# Reading an antibody interface with ThiS, one substitution at a time

The target is the thiamine biosynthesis protein ThiS from Gemmatimonadaceae. Its binding site spans several strands and neighboring loops, mixing hydrophobic side chains with a glutamate and several arginines.

Target sequence: MSHADIRVFVNERGVSVPAGSTALAAVRALFPEDADGIEAGRLRLTDSRGLPTAADTPVSGGAIFRVVTARERLEDASA

The starting binder is an antibody Fv: VH: QVQLVQSGAEVKKPGSSVKVSCKASGGSFSDFFMHWVRQAPGQGLEWIGRIVPLFDDTNYNQKFKGRATITADKSTSTAYMELSSLRSEDTAVYYCARVGDYMPASLAYWGQGTLVTVSS VL: QIQLTQSPSSLSASVGDRVTITCSASSSGGSLYWYQQKPGKAPKAWIYYTDKLESGVPSRFSGSGSGTDYTLTISSLQPEDFATYYCQQQYDWVRTFGGGTKVEIK

Co-folded model of the target and the binder:
């Protein structure tokens, strides 16, 4: 059975995913290698403001996510 | 191939308004955020705001809130930026810019720019 | 309020020189990008995620960053590299550009 698709954005690019999809699924639909990077801990997911977002977060229509490198500046990495 | 083509140069008097258009071709329009950036002569780049065309959702640089209005027409793949209550310091080249097809969200596609000159 | 301070505002250099441009952010945690702009033309995306080169950017360009401080380096300046370079930070959906660094022929 098909579900209604919803539209979300990853790094300012839109993607349609089934209702009930996770943020990680949205990343994977656009950039499968970057979704692998999130799972491996090389990349991380944030909301539009830069606040951490869990990869398994359910998405809602119009959600905006950013994918960034997991390594922070030296202060964050060395602390 | 993505192209952003802007409306032509304009000369305006102080206190008036200008509306610059940006027509996108060669790719999806509603799937990408569209940004507006200006550059006064001999000066740096200044972000004005952006629109999410699918939802008509906008965010503005606080400096321009109340004067700038960004809109989109999905049927013509065209974004617009209107700036009201023009002043001489609004003289600038106005660019539309779209994020690239790559994940990093760089502004990869730029229009040719529209010179807006505000003089009495 | 996000501020980006670029230094120097301009520099003169010869072909073959190593050139370093700095960008200091008032806040950490944003994504940092670099753009190249030549006179009369729109900016070009150049470096993303601090140190990743956009497609087609020559390997003599590199980027780095530590805390709030970021650099763009050209290891051996070429004639086509004379341009103005802008850093740009994206934080809380706002995009802020640095004031630019003009690289001129000595």
């Amino acid at each position: 059975m098909s579900h209604a698709d919803i539209r979300v954005f990853v790094n300012e690019r839109g993607v349609s995913v089934p209702a009930g999809s996770t943020a990680l699924a949205a990343v994977r639909a656009l950039f499968p290698e970057d979704a692998d990077g999130i799972e491996a801990g090389r990349l991380r997911l944030t909301d539009s403001r830069g606040l951490p977002t869990a990869a398994d977060t359910p998405v809602s229509g119009g959600a905006i996510f950013r994918v960034v490198t997991a390594r922070e500046r030296l202060e964050d990495a060395s602390a | 191939q993505v192209q952003l083509v802007q409306s032509g140069a304009e000369v305006k008097k102080p206190g008036s308004s200008v509306k610059v258009s940006c027509k996108a071709s060669g790719g999806s329009f509603s799937d990408f955020f569209m940004h507006w950036v200006r550059q006064a002569p001999g000066q740096g780049l200044e972000w004005i705001g952006r629109i999410v065309p699918l939802f008509d959702d906008t965010n503005y640089n606080q400096k321009f809130k109340g004067r700038a209005t960004i809109t989109a027409d999905k049927s013509t793949s065209t974004a617009y930026m209107e700036l009201s209550s023009l002043r001489s310091e609004d003289t600038a080249v106005y660019y539309c810019a779209r994020v690239g097809d790559y994940m990093p969200a760089s502004l990869a596609y730029w229009g040719q720019g529209t010179l807006v000159t505000v003089s009495s | 309020q996000i501020q980006l301070t670029q230094s120097p505002s301009s520099l003169s250099a010869s072909v073959g020189d190593r050139v370093t441009i700095t960008c200091s952010a008032s806040s950490s945690g944003g994504s940092l990008y670099w753009y190249q702009q030549k006179p009369g033309k729109a900016p070009k995306a150049w470096i993303y995620y601090t140190d990743k080169l956009e497609s087609g950017v020559p390997s003599r360009f590199s980027g780095s960053g530590s805390g709030t401080d970021y650099t763009l380096t050209i290891s051996s300046l070429q004639p086509e590299d004379f341009a103005t370079y802008y850093c740009q930070q994206q934080y809380d959906w706002v995009r802020t550009f640095g004031g630019g660094t003009k690289v001129e022929i000595k």

Binder residues carry H: or L: for the heavy or light chain, and target residues have no prefix. Numbering runs sequentially along each chain. Every structure and outcome here is a computed view of the interface, with no lab measurement behind it. Each round makes one substitution in the baseline, the best design so far.

## Round 1: L:S28

Problem: Would one expect S to R at position 28 of the light chain to weaken binding?

Solution: No, comparable binding is predicted, and the baseline stays. The serine in CDR-L1 has no steady target contact, and arginine only grazes R71 and E75.

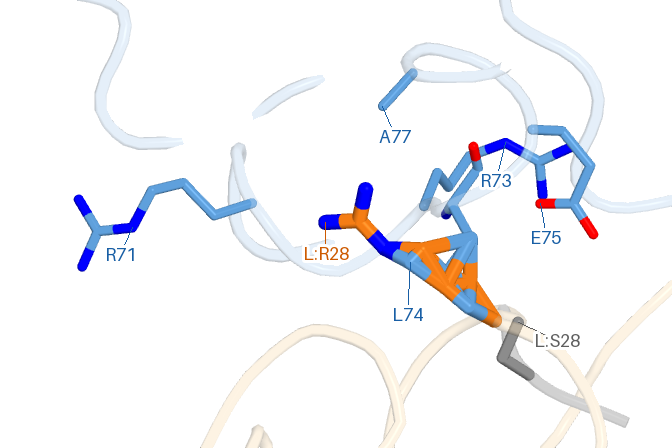
S to R at L:28, with the old side chain in gray, the new one in orange, and target residues, including R71 and E75, in blue. Here and below, any dashes link polar atoms that lie close in one sampled model; a bond that most other predictions lack is treated as absent in the text.

## Round 2: L:Q90

Problem: True or false: Q to E at position 90 of the light chain makes a weaker binder.

Solution: False; predicted binding barely shifts, so glutamine stays. This CDR-L3 residue trades a hydrogen bond to E12 for a salt bridge with R66, while L:W93 gains packing against S48 and I64. The gains and the loss may cancel.

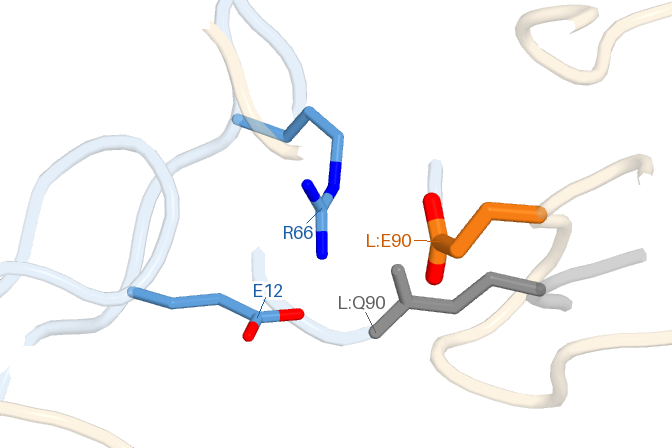
Q to E at L:90, with target E12 and R66.

## Round 3: L:Y49

Problem: Which way does affinity move with Y to Q at position 49 of the light chain?

Solution: Downward, in the prediction. The CDR-L2 tyrosine hydrogen bonds to N11 and the V67 backbone while resting against V68 and T69. Glutamine yields no reliable pose, so the value of the ring is an inference. Tyrosine stays.

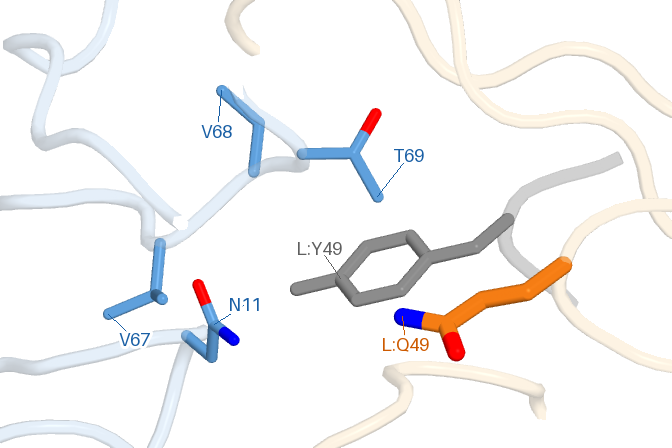
Y to Q at L:49, with target N11, V67, V68 and T69.

## Round 4: H:M103

Problem: What's the verdict on M to G at position 103 of the heavy chain?

Solution: Favorable: stronger predicted binding, and a new baseline. Methionine makes no lasting contact, whereas glycine hydrogen bonds to R13 through its backbone. The backbones of H:G100 and H:Y102 join in, and H:V99 packs against R13, although H:L54 loses touch with R7. Glycine's flexibility probably lets CDR-H3 settle around R13.

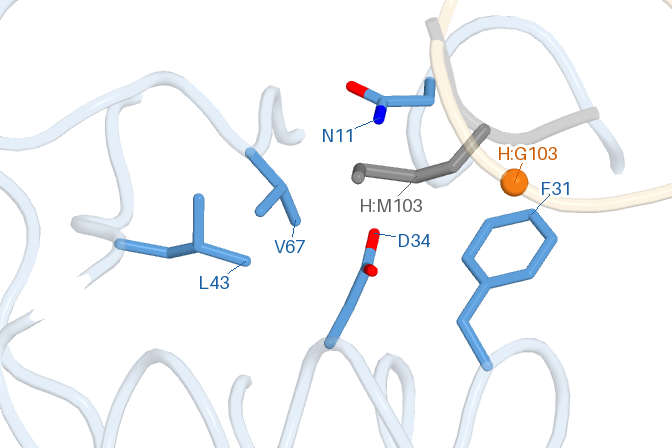
M to G at H:103, with target N11, F31, D34 and V67.

## Round 5: L:R95

Problem: Should R to K at position 95 of the light chain weaken binding?

Solution: No, similar binding is expected. Both side chains form a salt bridge with E12, suggesting that positive charge is what counts. New contacts from H:Y102 to F31 and from L:S31 to the T69 backbone bring no clear benefit, and arginine stays.

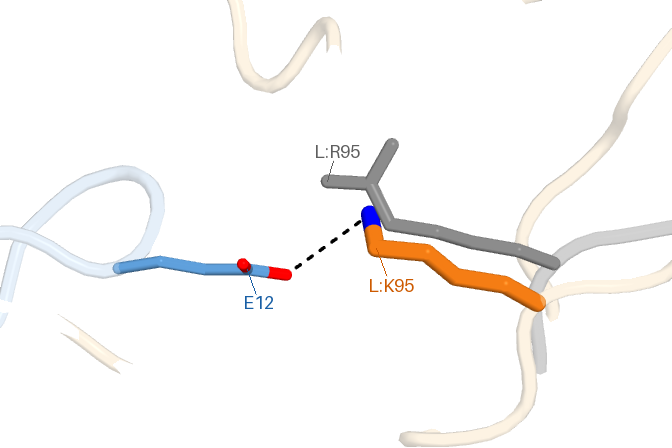
R to K at L:95, with target E12.

## Round 6: L:T50

Problem: True or false: T to Y at position 50 of the light chain costs affinity.

Solution: False; computed affinity hardly changes, and threonine remains. Either residue only brushes T69, so the larger ring seems to find little to hold. Elsewhere, H:Y102 gains contact with F31.

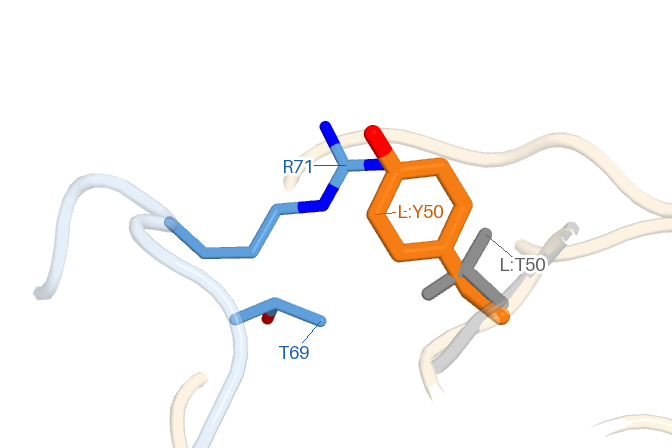
T to Y at L:50, with target T69 and R71.

## Round 7: H:G103

Problem: Where does affinity go with G to Q at position 103 of the heavy chain?

Solution: It is predicted to fall, so glycine stays. Like methionine, glutamine finds no stable partner. R13 loses its bonds to the backbone at H:100, H:102 and H:103, along with the H:V99 packing, which supports the idea that loop shape matters.

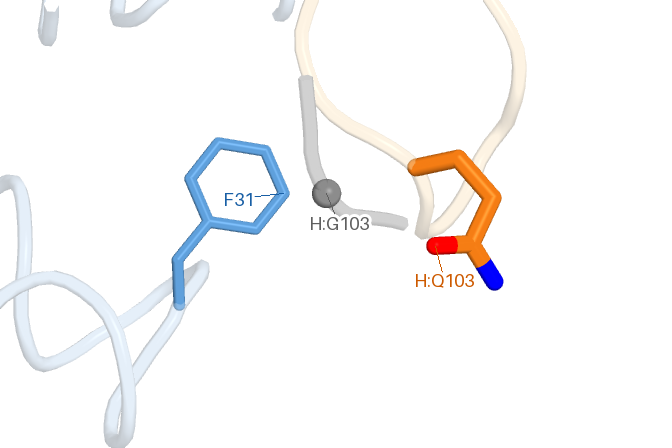
G to Q at H:103, with target F31.

## Round 8: L:S31

Problem: What's the verdict on S to R at position 31 of the light chain?

Solution: Unfavorable: far weaker predicted binding, so the baseline holds. Serine sits at the fringe of V67, V68 and T69. The arginine variant cannot be placed with confidence; crowding or repulsion from the arginine-rich site is plausible, but uncertain.

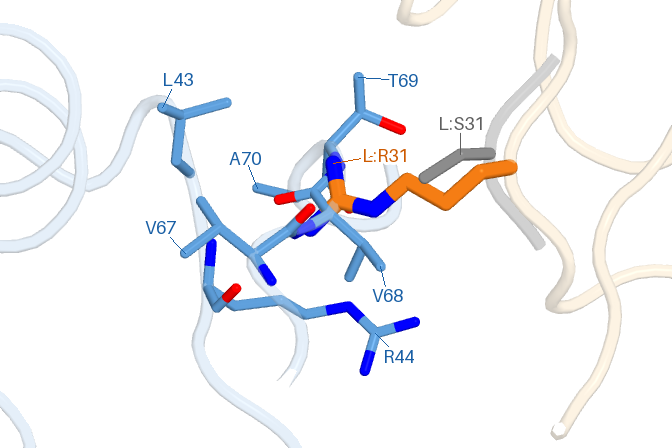
S to R at L:31, laid onto the earlier design's pose, with target R44, V67, V68 and T69.

## Round 9: H:G103

Problem: Would one anticipate weaker binding from G to F at position 103 of the heavy chain?

Solution: Yes, weaker binding is predicted. The ring nestles against N11, F31, D34 and V67, but R13 loses the H:V99 packing and its backbone bonds from H:103 and H:P104. Holding R13 appears to be worth more than the added packing, and glycine remains.

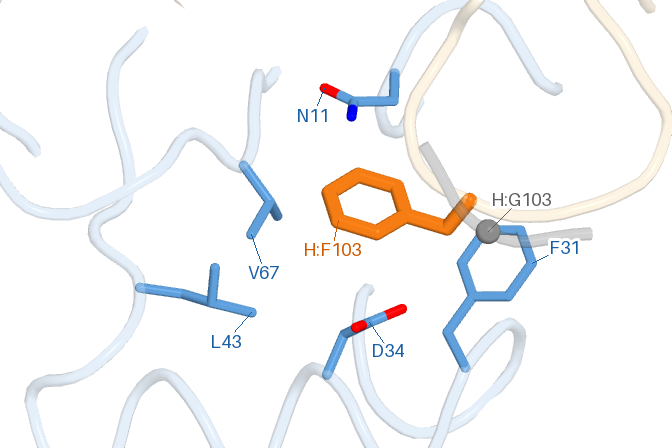
G to F at H:103, with target N11, F31, D34 and V67.

## Round 10: L:D92

Problem: True or false: D to G at position 92 of the light chain weakens binding.

Solution: False, modelled binding strengthens, and glycine joins the baseline. Aspartate's packing against R49 disappears, the backbone hydrogen bond to R66 survives, and H:Y102 gains contact with F31. The contacts don't fully explain the gain; glycine may ease strain in CDR-L3.

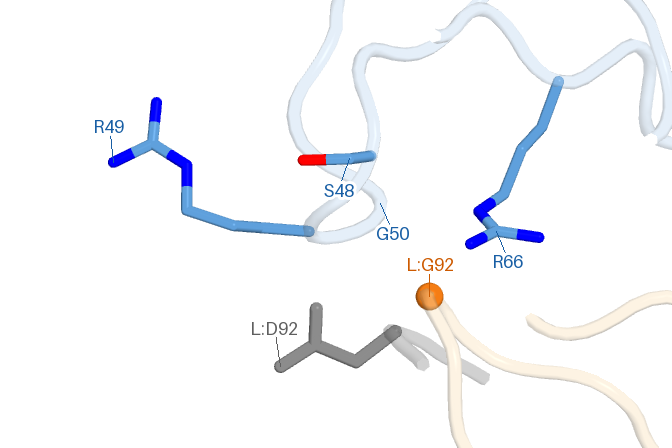
D to G at L:92, with target S48, R49, G50 and R66.

## Round 11: L:Q90

Problem: Which way does affinity move with Q to W at position 90 of the light chain?

Solution: Predicted affinity drops, and glutamine stays. Tryptophan replaces the hydrogen bond to E12 with packing against N11, E12 and R66. Its bulk may disturb CDR-H3: H:V99, H:G100 and H:Y102 all release R13, while H:D101 gains a backbone bond to it.

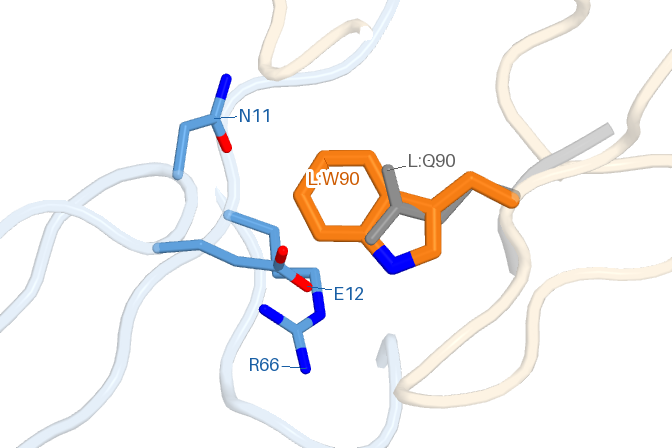
Q to W at L:90, with target N11, E12 and R66.

## Round 12: H:F33

Problem: What's the verdict on F to T at position 33 of the heavy chain?

Solution: Unfavorable: much weaker binding is predicted. The CDR-H1 phenylalanine lies against F9, E12 and I64, and its backbone pairs with that of E12. Threonine is probably too small to cover this patch, though it gives no trustworthy pose to inspect. Phenylalanine stays.

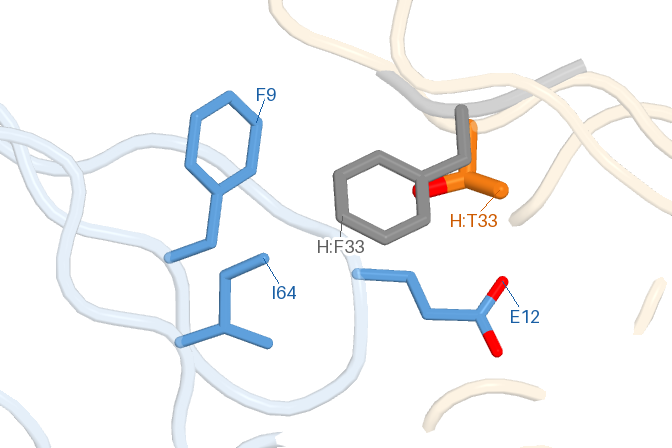
F to T at H:33, with target F9, E12 and I64.

## Round 13: L:G92

Problem: Would one expect G to Q at position 92 of the light chain to reduce affinity?

Solution: Yes, lower affinity is expected, so glycine remains. Glutamine keeps the backbone bond to R66, packs against R49 and hydrogen bonds to the R49 backbone. Both aspartate and glutamine touch more of the target yet trail glycine, hinting that backbone freedom matters more here.

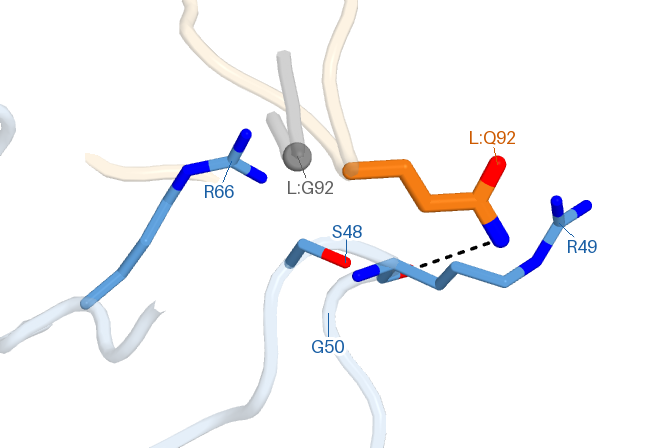
G to Q at L:92, with target S48, R49, G50 and R66.

## Round 14: H:V99

Problem: True or false: V to N at position 99 of the heavy chain makes a weaker binder.

Solution: True, according to the prediction, and valine stays. Valine packs against both E12 and R13. Asparagine keeps E12 and bonds to its backbone, but lets go of R13. Backbone bonds from H:F33 to E12 and from H:G100 and H:Y102 to R13 also vanish, and a new one from H:D101 to R13 apparently cannot compensate.

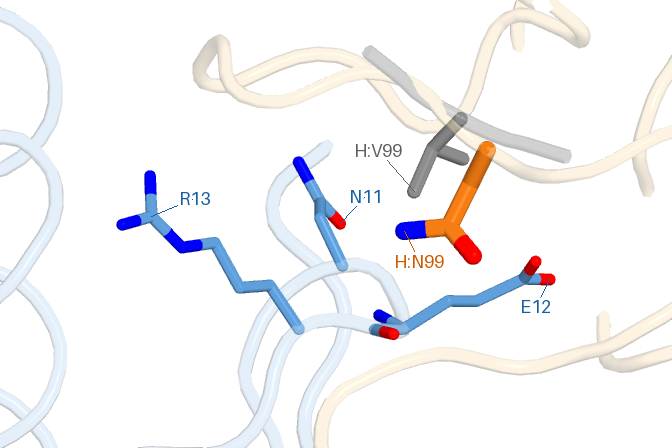
V to N at H:99, with target N11, E12 and R13.

## Round 15: H:F32

Problem: Where does affinity go with F to N at position 32 of the heavy chain?

Solution: Downward, as modelled, leaving the baseline unchanged. Ring packing against R13 gives way to a hydrogen bond, and H:D101 gains a salt bridge with R13. However, that arginine now lies near the positive H:R98, and H:F33, H:G100 and H:Y102 again lose their backbone bonds. The ring probably helps position R13.

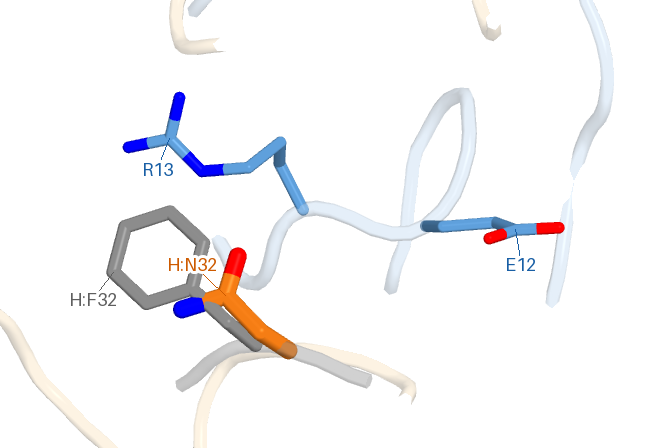
F to N at H:32, with target E12 and R13.

## Round 16: L:W93

Problem: What's the verdict on W to D at position 93 of the light chain?

Solution: Favorable: stronger computed binding, so aspartate enters the baseline. Tryptophan leans on R49, whereas aspartate forms a salt bridge with R66 and meets S48 through packing and a backbone-to-backbone bond. L:Y91 also settles against G50. These gains seem to outweigh L:R95 approaching the like-charged R66 and the loss of contacts from H:Y102 to F31, H:A105 to N11 and L:Y49 to D34.

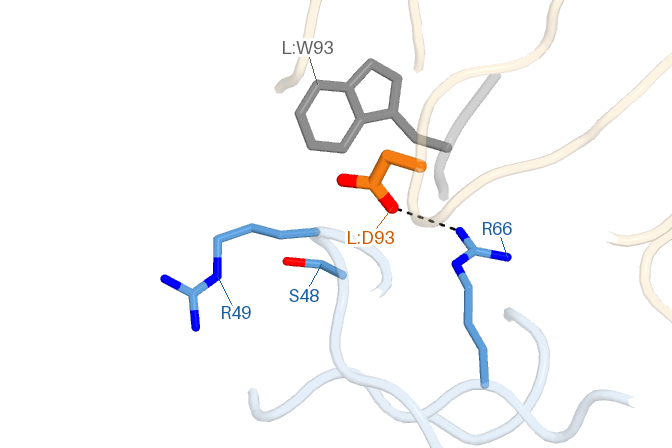
W to D at L:93, with target S48, R49 and R66.

## Round 17: L:S31

Problem: Would one anticipate weaker binding from S to D at position 31 of the light chain?

Solution: No, better binding is predicted, and aspartate is kept. Where serine merely grazes V68, aspartate packs against V68 and T69, hydrogen bonds to the side chain and backbone of T69, and forms a salt bridge with R71. L:Q90 loses its bond to E12. Given how arginine fares here, a compact negative side chain seems the better match.

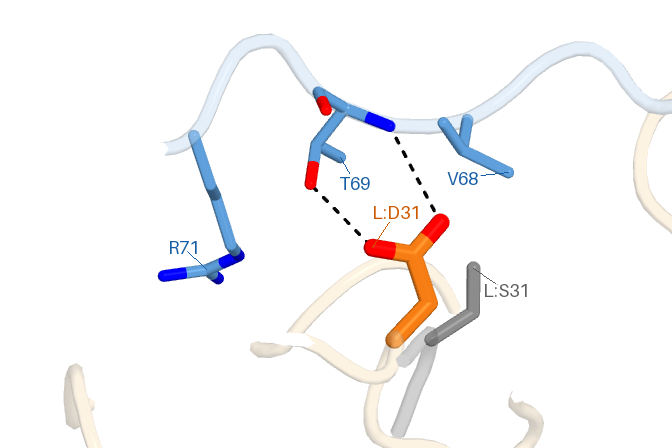
S to D at L:31, with target V68, T69 and R71.

## What ThiS wants from a binder

The best design carries H:G103, L:D31, L:G92 and L:D93. Its interface is modelled with confidence, and it is predicted to bind far better than the start.

Its sequence: VH: QVQLVQSGAEVKKPGSSVKVSCKASGGSFSDFFMHWVRQAPGQGLEWIGRIVPLFDDTNYNQKFKGRATITADKSTSTAYMELSSLRSEDTAVYYCARVGDYGPASLAYWGQGTLVTVSS VL: QIQLTQSPSSLSASVGDRVTITCSASSSGGDLYWYQQKPGKAPKAWIYYTDKLESGVPSRFSGSGSGTDYTLTISSLQPEDFATYYCQQQYGDVRTFGGGTKVEIK

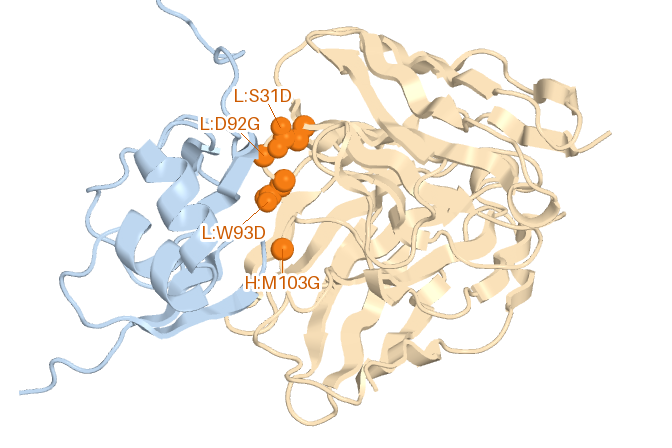
The final complex, with the target in pale blue, the binder in pale orange and side chains that differ from the start as orange spheres.

The predictions favor a close hold on E12 and R13. Aromatic H:F32 and hydrophobic H:V99 pack against R13, while glycine at H:103 appears to let the CDR-H3 backbone bond to it. E12 pairs with H:H35 and a positive side chain at L:95. Aromatic rings are also preferred at H:33, over F9 and I64, and at L:49, beside T69.

On the light chain, the predictions favor aspartates at L:31 and L:93, facing R71 and R66, with glycine at L:92. L:28 and L:50 look indifferent to the substitutions tried.

They disfavor arginine at L:31, tryptophan at L:90, larger residues in place of H:G103 or L:G92, and polar replacements for the packing residues at H:32, H:33, H:99 and L:49. Throughout this series, new contacts that come at the expense of the backbone bonds around R13 go with weaker predicted binding.